Engineer: The binder covers a patch of strands and loops on the copper resistance protein NlpE from Emticicia.

Target: MKKIVLYCSFIFALGACKSKNAETTTTETTTANADTVATATAPATETLCFEEKVGKDLTTVTLTIDGNKVTGKMDWLPWEKDQARGTLLGEKKGNEIVADYEYMIEGSNQLEEKVFVLEGDKLLVKSGELEDKNGKLVMKNPGKATIGQTLVKVACK

Starting binder, a 63-residue minibinder: ESEKERYKRFQRIYRMVLQEKGYMFPDSKEARKAFREAKKKYGGGDISDEDMEEFIREYLKKQ

Predicted starting complex, target first:
């Protein structure tokens, strides 16, 4: 139409610019013209949320990343079983995060080192044989670790 | 060592053994049952990490 022609407004695959800008609107330090890549400004705090649901069992992770510093929360929420809830404190190097997970289960707190890998819209949780180092459980052989859980990025609540 | 701290140490060892067997999460309900039985066997006194591990491995074989 010339009417049809106006496919234009449409043509912008209206999504094209919009969708990109929408995803970059979280770049609070830069105006709309700033590329997401130009994020070399002062340390930006980023919060990411992930979950895995297997049947009725839920695992959630929230990460707040400020430079290489990582804080957060991790919950193991099996259906109708004792739940583990706790905090994460660690560091990010590249796409790998090593954090101390201090959690409560049935009124008892425990300390366990967790290793995560950020991969696109997924958070991979490494798993392997554990050993006790002064009251903290750590992976005995990190080089032999497998992926124990794969959580998917979700909207933060 | 208090009984609370002894149970906390028992839970850690229990989790290590579970992880070795492929169970990724703690099972505090069963761990508490196992700890009660361990106390009966060892008289509620000090239990070494090695004895706890051995007890837990035997306990889990019977489950």
């Amino acid at each position: 139409m010339k009417k049809i022609v106006l496919y234009c407004s449409f043509i912008f695959a209206l999504g094209a610019c919009k969708s990109k800008n929408a995803e970059t609107t979280t770049t609070e330090t830069t105006t709309a013209n700033a590329d997401t890549v130009a994020t070399a400004t002062a340390p930006a705090t980023e919060t990411l949320c992930f979950e895995e649901k297997v049947g009725k069992d839920l695992t959630t992770v929230t990460l707040t990343i400020d430079g290489n510093k990582v804080t957060g929360k991790m919950d193991w929420l099996p259906w109708e079983k004792d739940q583990a809830r706790g905090t994460l404190l660690g560091e990010k190097k590249g796409n790998e995060i090593v954090a101390d997970y201090e959690y409560m289960i049935e009124g008892s707190n425990q300390l366990e080192e967790k290793v995560f890998v950020l991969e696109g819209d997924k958070l991979l949780v490494k798993s392997g044989e554990l050993e006790d180092k002064n009251g903290k459980l750590v992976m005995k052989n990190p080089g032999k670790a497998t992926i124990g859980q794969t959580l998917v990025k979700v909207a933060c609540k | 060592e208090s009984e609370k701290e002894r149970y906390k140490r028992f839970q850690r060892i229990y989790r290590m053994v579970l992880q070795e067997k492929g169970y990724m999460f703690p099972d505090s309900k069963e761990a508490r049952k196992a700890f009660r039985e361990a106390k009966k066997k060892y008289g509620g006194g000090d239990i070494s990490d090695e004895d706890m591990e051995e007890f837990i491995r035997e306990y889990l074989k019977k489950q």

Analyst: The structures and binding effects here are all predicted, not measured. Initially, the binder's first helix lies against target residues including Q110, E112, D132 and L137. The following loop reaches target W76 and Y103, and helix 2 meets target D82 and E106.

Engineer: The first trial combines L18P, A31V, D46N and D49N, where nothing steadily touches the target. How does the favourability of binding change?

Analyst: It is predicted to rise, making this the working design. The pose shifts: loop residue P18 rests against target E129, and binder Y7 and Q11 gain hydrogen bonds to target E106. No single mutation can take the credit.

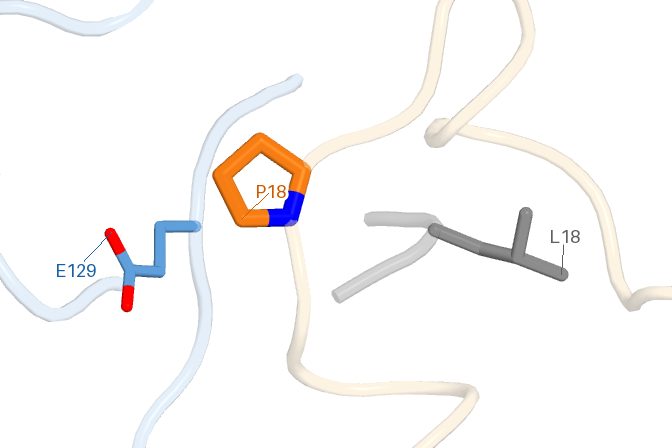
L18P beside target E129, with the old side chain gray, the new one orange and the target blue. Only one of the repeated predictions is pictured each time, with dashes for its possible hydrogen bonds; the text counts only contacts that most of the models share.

Engineer: Do K8R, R15F, E53V and R57Y do anything to binding? K8 grazes target E106 and S108, and R15 pairs with target E112 while lying against L130 and L137. In helix 3, E53 sits near target E129 and R57 pairs with it.

Analyst: Yes, predicted binding weakens sharply, with no reliable pose. Removing the arginines' salt bridges may be responsible.

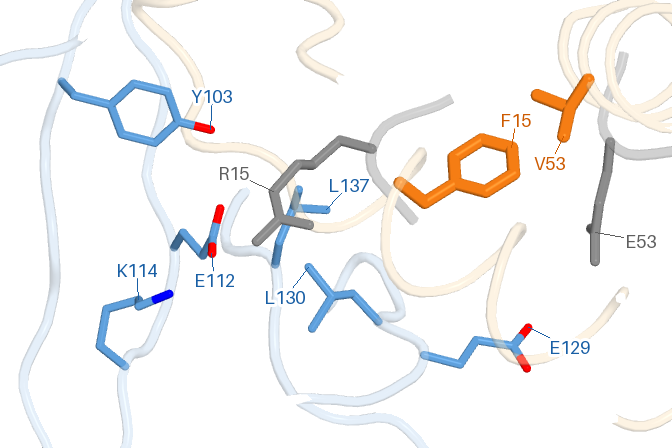
R15F and E53V with target E112, E129, L130 and L137.

Engineer: Should I worry about K8R, R15M, F25L and S28D? Besides those K8 and R15 contacts, loop residue F25 nestles against target W76, A84, Y101 and Y103, and S28 hydrogen-bonds to target D82.

Analyst: Yes, predicted binding is far worse and the placement uncertain. Leucine may underfill the aromatic patch, and D28 would bring negative charge beside target acids.

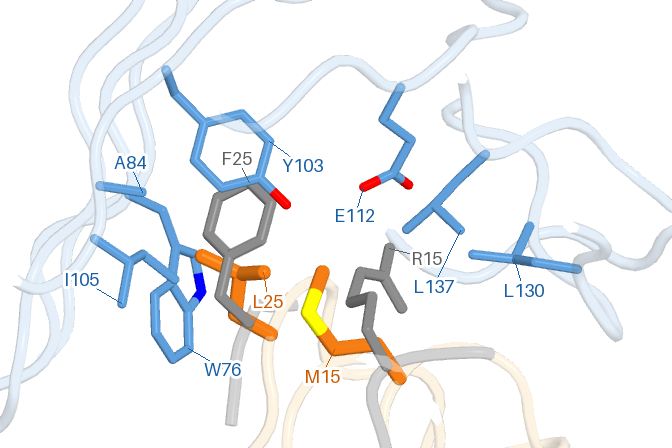
F25L and R15M with target W76, Y103, E112 and L137.

Engineer: What would you expect from R12H, P18Q, Y23F and M24F? R12 pairs with target D132, hydrogen-bonds to the G135 backbone and leans on L137. The loop residues P18, Y23 and M24 touch target E129, Q149 (faintly) and W76, respectively.

Analyst: Expect much weaker binding, with no dependable pose. Histidine, shorter and mostly neutral, probably cannot replace arginine, though the other mutations may contribute.

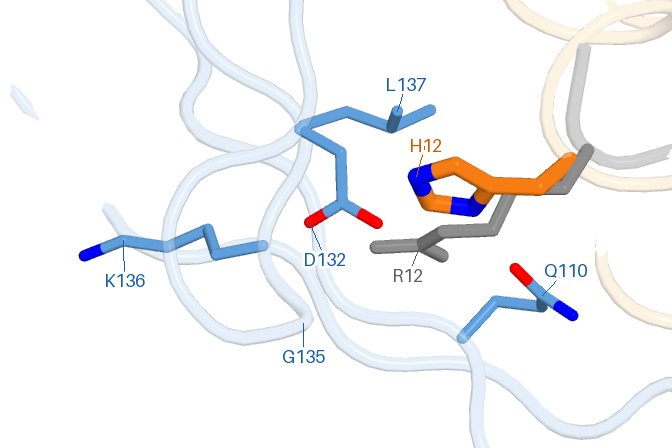
R12H with target D132, G135 and L137.

Engineer: Good or bad for binding: Y7F, R15K, R32H and R57I? Y7 hydrogen-bonds to target E106, and the arginines pair with target E112, E106 and E129, respectively.

Analyst: Very bad, by prediction, and no clear pose emerges. Lysine keeps the charge at position 15, but the others give up polar links to glutamates, a plausible cause.

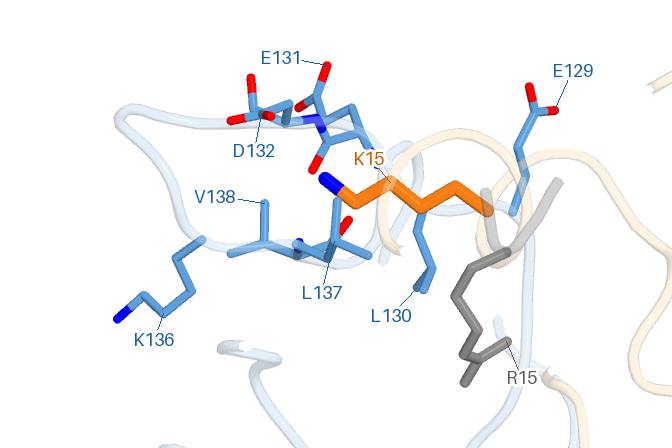
R15K with target L130, D132 and L137.

Engineer: How does R12A alone affect binding, removing the side chain that meets target D132, G135 and L137?

Analyst: Predicted favourability falls steeply, and the pose becomes unreliable. This isolates R12 as a likely anchor: alanine offers neither its charge nor its reach.

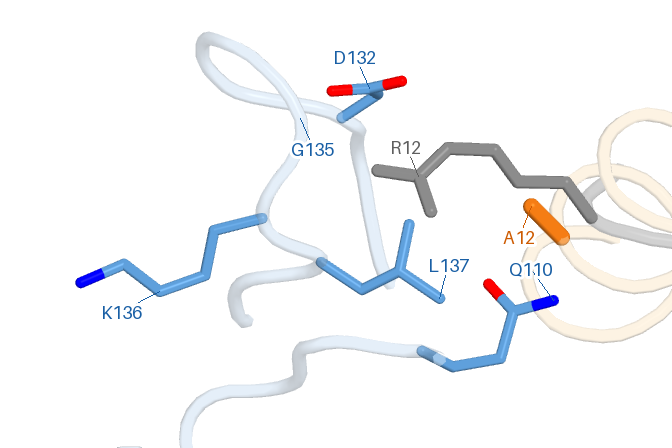
R12A with target D132, G135 and L137.

Engineer: Do P18M, Y23F, M24Q and K29M change anything? The old residues touch target E129, Q149, W76 and E80, respectively, Y23 and K29 only lightly.

Analyst: Not really. Predicted binding is about the same, so the working design stays. Q24 lies against target Q149, while the other new residues make no lasting contact. These positions seem fairly tolerant.

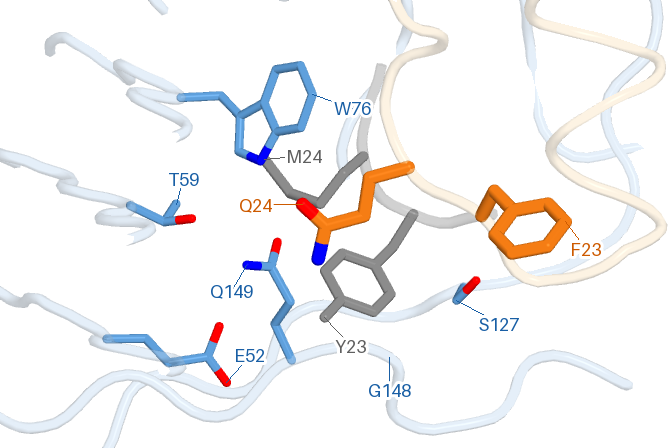
M24Q and Y23F with target W76, G148 and Q149.

Engineer: Might Y7D, G22N, D27I and R57D wreck binding? Y7 bonds to target E106, G22 grazes S127, D27 touches K81 and the D82 backbone, and R57 pairs with E129.

Analyst: Yes, the prediction is far worse, without a trustworthy pose. The new aspartates would face target glutamates, so repulsion is plausible.

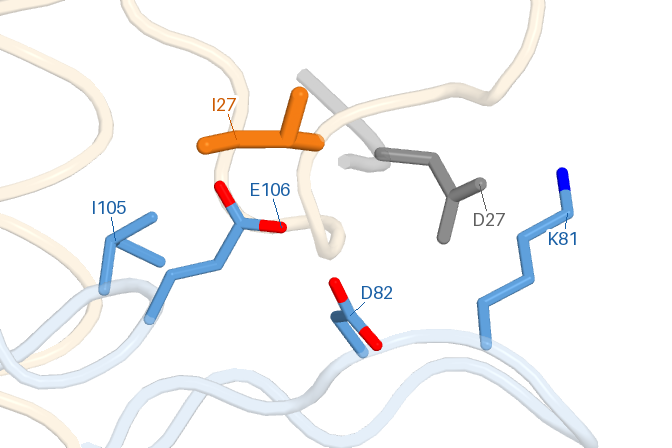
D27I with target K81 and D82.

Engineer: What would you expect from R12D, reversing the charge that pairs with target D132?

Analyst: Expect much weaker binding and an uncertain pose. Repulsion may contribute, but alanine also fares badly, so losing arginine is probably enough.

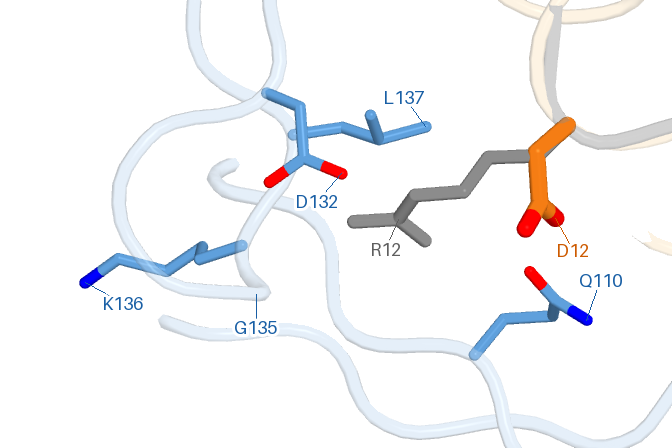
R12D with target D132, G135 and L137.

Engineer: Good or bad: K8R, M16Q, G22Q and Y23L? M16 lies against target L130, E131 and L137, with a backbone hydrogen bond to L130. The others only brush the target.

Analyst: Very bad in the prediction, with no settled pose. Polar glutamine may suit those leucines poorly, though K8R also recurs in unfavourable variants.

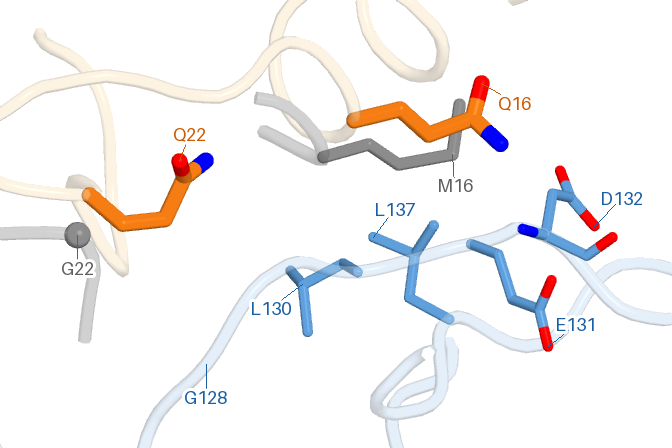
M16Q and G22Q with target G128, L130 and L137.

Engineer: How is favourability affected by Y14F, Q19S, D51E and Y59F? None of the old residues holds a steady target contact.

Analyst: It goes up in the prediction, and this becomes the working design. The new residues make no steady contact either, but the pose shifts. Binder K8 gains hydrogen bonds with target N109 and Q110, and binder Q11 with Q110, while binder M16 leaves target L130. The benefit is presumably indirect.

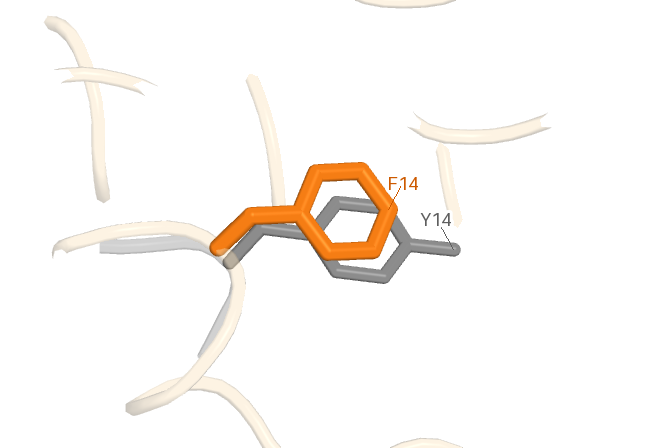
Y14F, with no target residue close enough to draw.

Engineer: Do K8R, R15G, M24E and F25M do anything? K8 now engages target S108, N109 and Q110, R15 still pairs with E112, M24 touches Q149, and F25 occupies the aromatic patch.

Analyst: Yes, they greatly weaken predicted binding, leaving no convincing pose. Glycine removes a salt bridge and may loosen helix 1, while methionine lacks phenylalanine's flat ring.

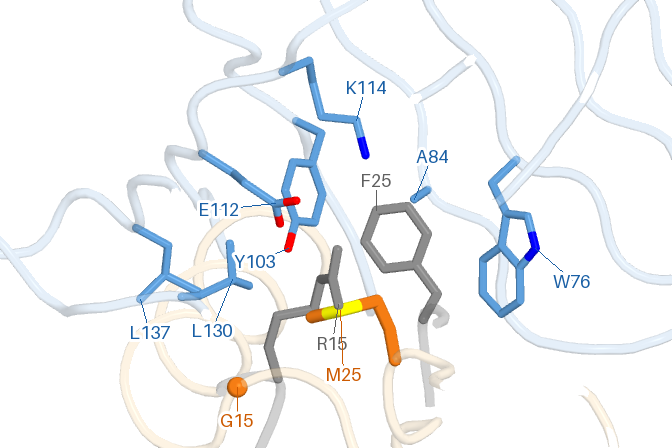
R15G and F25M with target W76, Y103, E112 and L137.

Engineer: Should I worry about G45K, at a loop position with no steady target contact?

Analyst: Yes, binding is predicted to worsen greatly. Lysine makes no steady contact either, so contacts don't explain it. Perhaps the loop needs a backbone shape that glycine adopts more easily.

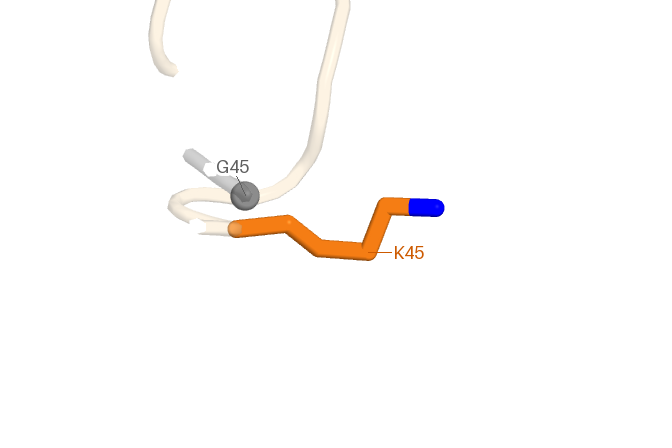
G45K, with no target residue close enough to draw.

Engineer: What would you expect from Y7F alone? Y7 both rests on target E106 and hydrogen-bonds to it.

Analyst: Expect weaker binding. F7 only skims target E106 and S108. Binder R32 loses its salt bridge to target D82, though binder S28 gains a hydrogen bond there. The tyrosine hydroxyl seems to matter.

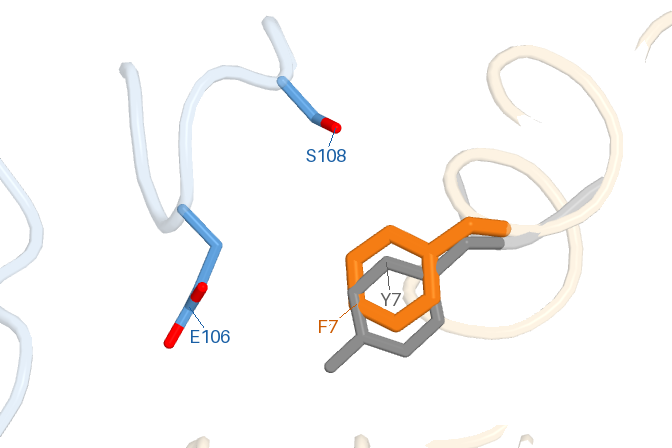
Y7F with target E106 and S108.

Engineer: Good or bad: E30L, at a helix 2 position without steady target contact?

Analyst: Good, by prediction, so it joins the working design. L30 has no steady contact, and binder M16 loses touch with target E131, so contacts don't explain the gain. Leucine might stabilize the helix.

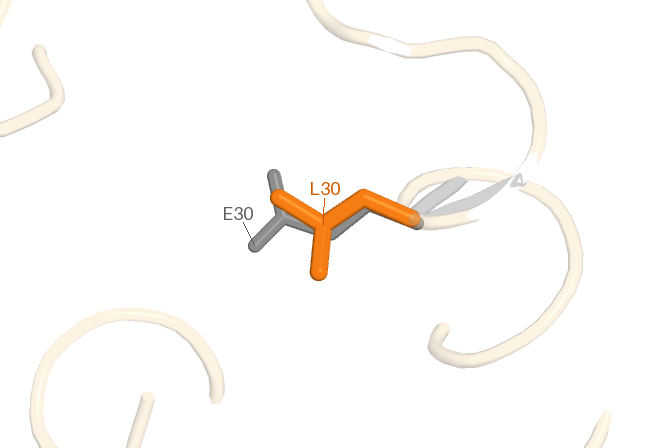
E30L, with no target residue close enough to draw.

Engineer: How do K8E, Q11N, Y23V and D27E affect favourability? K8 and Q11 engage the target strand from S108 to Q110, Y23 now lies on target G128 and E129, and D27 pairs with target K81.

Analyst: It is predicted to drop sharply, with the pose in doubt. Shorter asparagine may miss glutamine's partners, and E8 adds negative charge near an acidic surface.

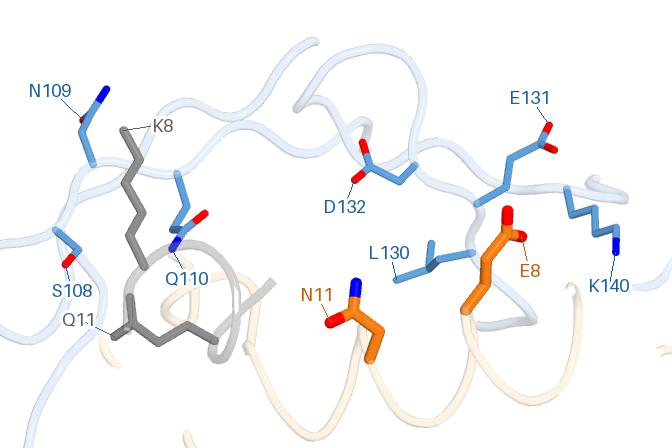
Q11N and K8E with target S108, N109 and Q110.

Engineer: Do Y7K, Y23E, F25M and K40E do anything? Y7 holds target E106, Y23 covers G128 and E129, F25 fills the aromatic patch, and K40 has no steady partner.

Analyst: Yes, predicted binding is far weaker, with no credible pose. Losing the rings probably costs packing, and E23 could repel target E129.

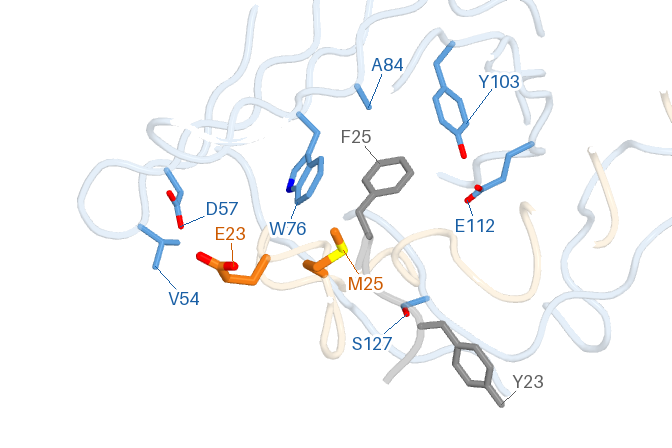
F25M and Y23E with target W76, Y103 and S127.

Engineer: Which design comes out best?

Analyst: The one carrying Y14F, L18P, Q19S, E30L, A31V, D46N, D49N, D51E and Y59F. Its predicted binding is far better than the starting binder's, and its modelled interface is confident.

Final binder: ESEKERYKRFQRIFRMVPSEKGYMFPDSKLVRKAFREAKKKYGGGNISNEEMEEFIREFLKKQ

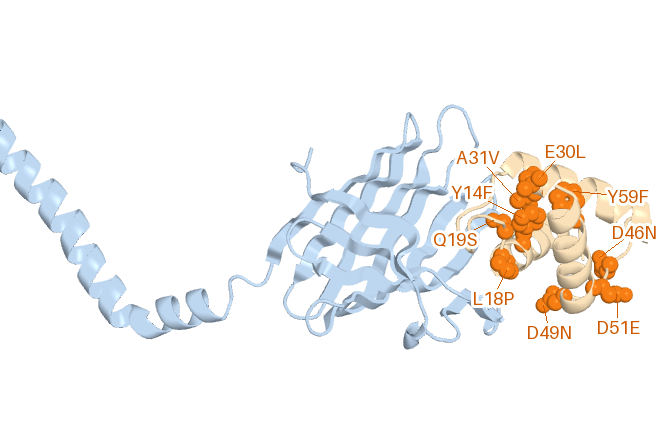
The final complex, with the target pale blue, the binder pale orange and the changed side chains as orange spheres.

Engineer: So what does this target want from a binder?

Analyst: The predictions favor positive and hydrogen-bonding side chains against its acids. The clearest cases are binder R12 at target D132 and the binder Y7 hydroxyl at target E106.

With less certainty, since these changed only in groups, they favor binder R15 at target E112, R32 at D82 and E106, and K8 and Q11 along S108 to Q110. They likewise favor the ring of binder F25 in the target's W76, Y101 and Y103 patch, hydrophobic M16 against L137, and acidic D27 beside K81.

Avoid removing those arginines, placing acids opposite target acids, or replacing binder G45 with lysine. The predicted gains all come from mutating positions that had no steady target contact, so the results favor keeping the anchors and varying the residues around them.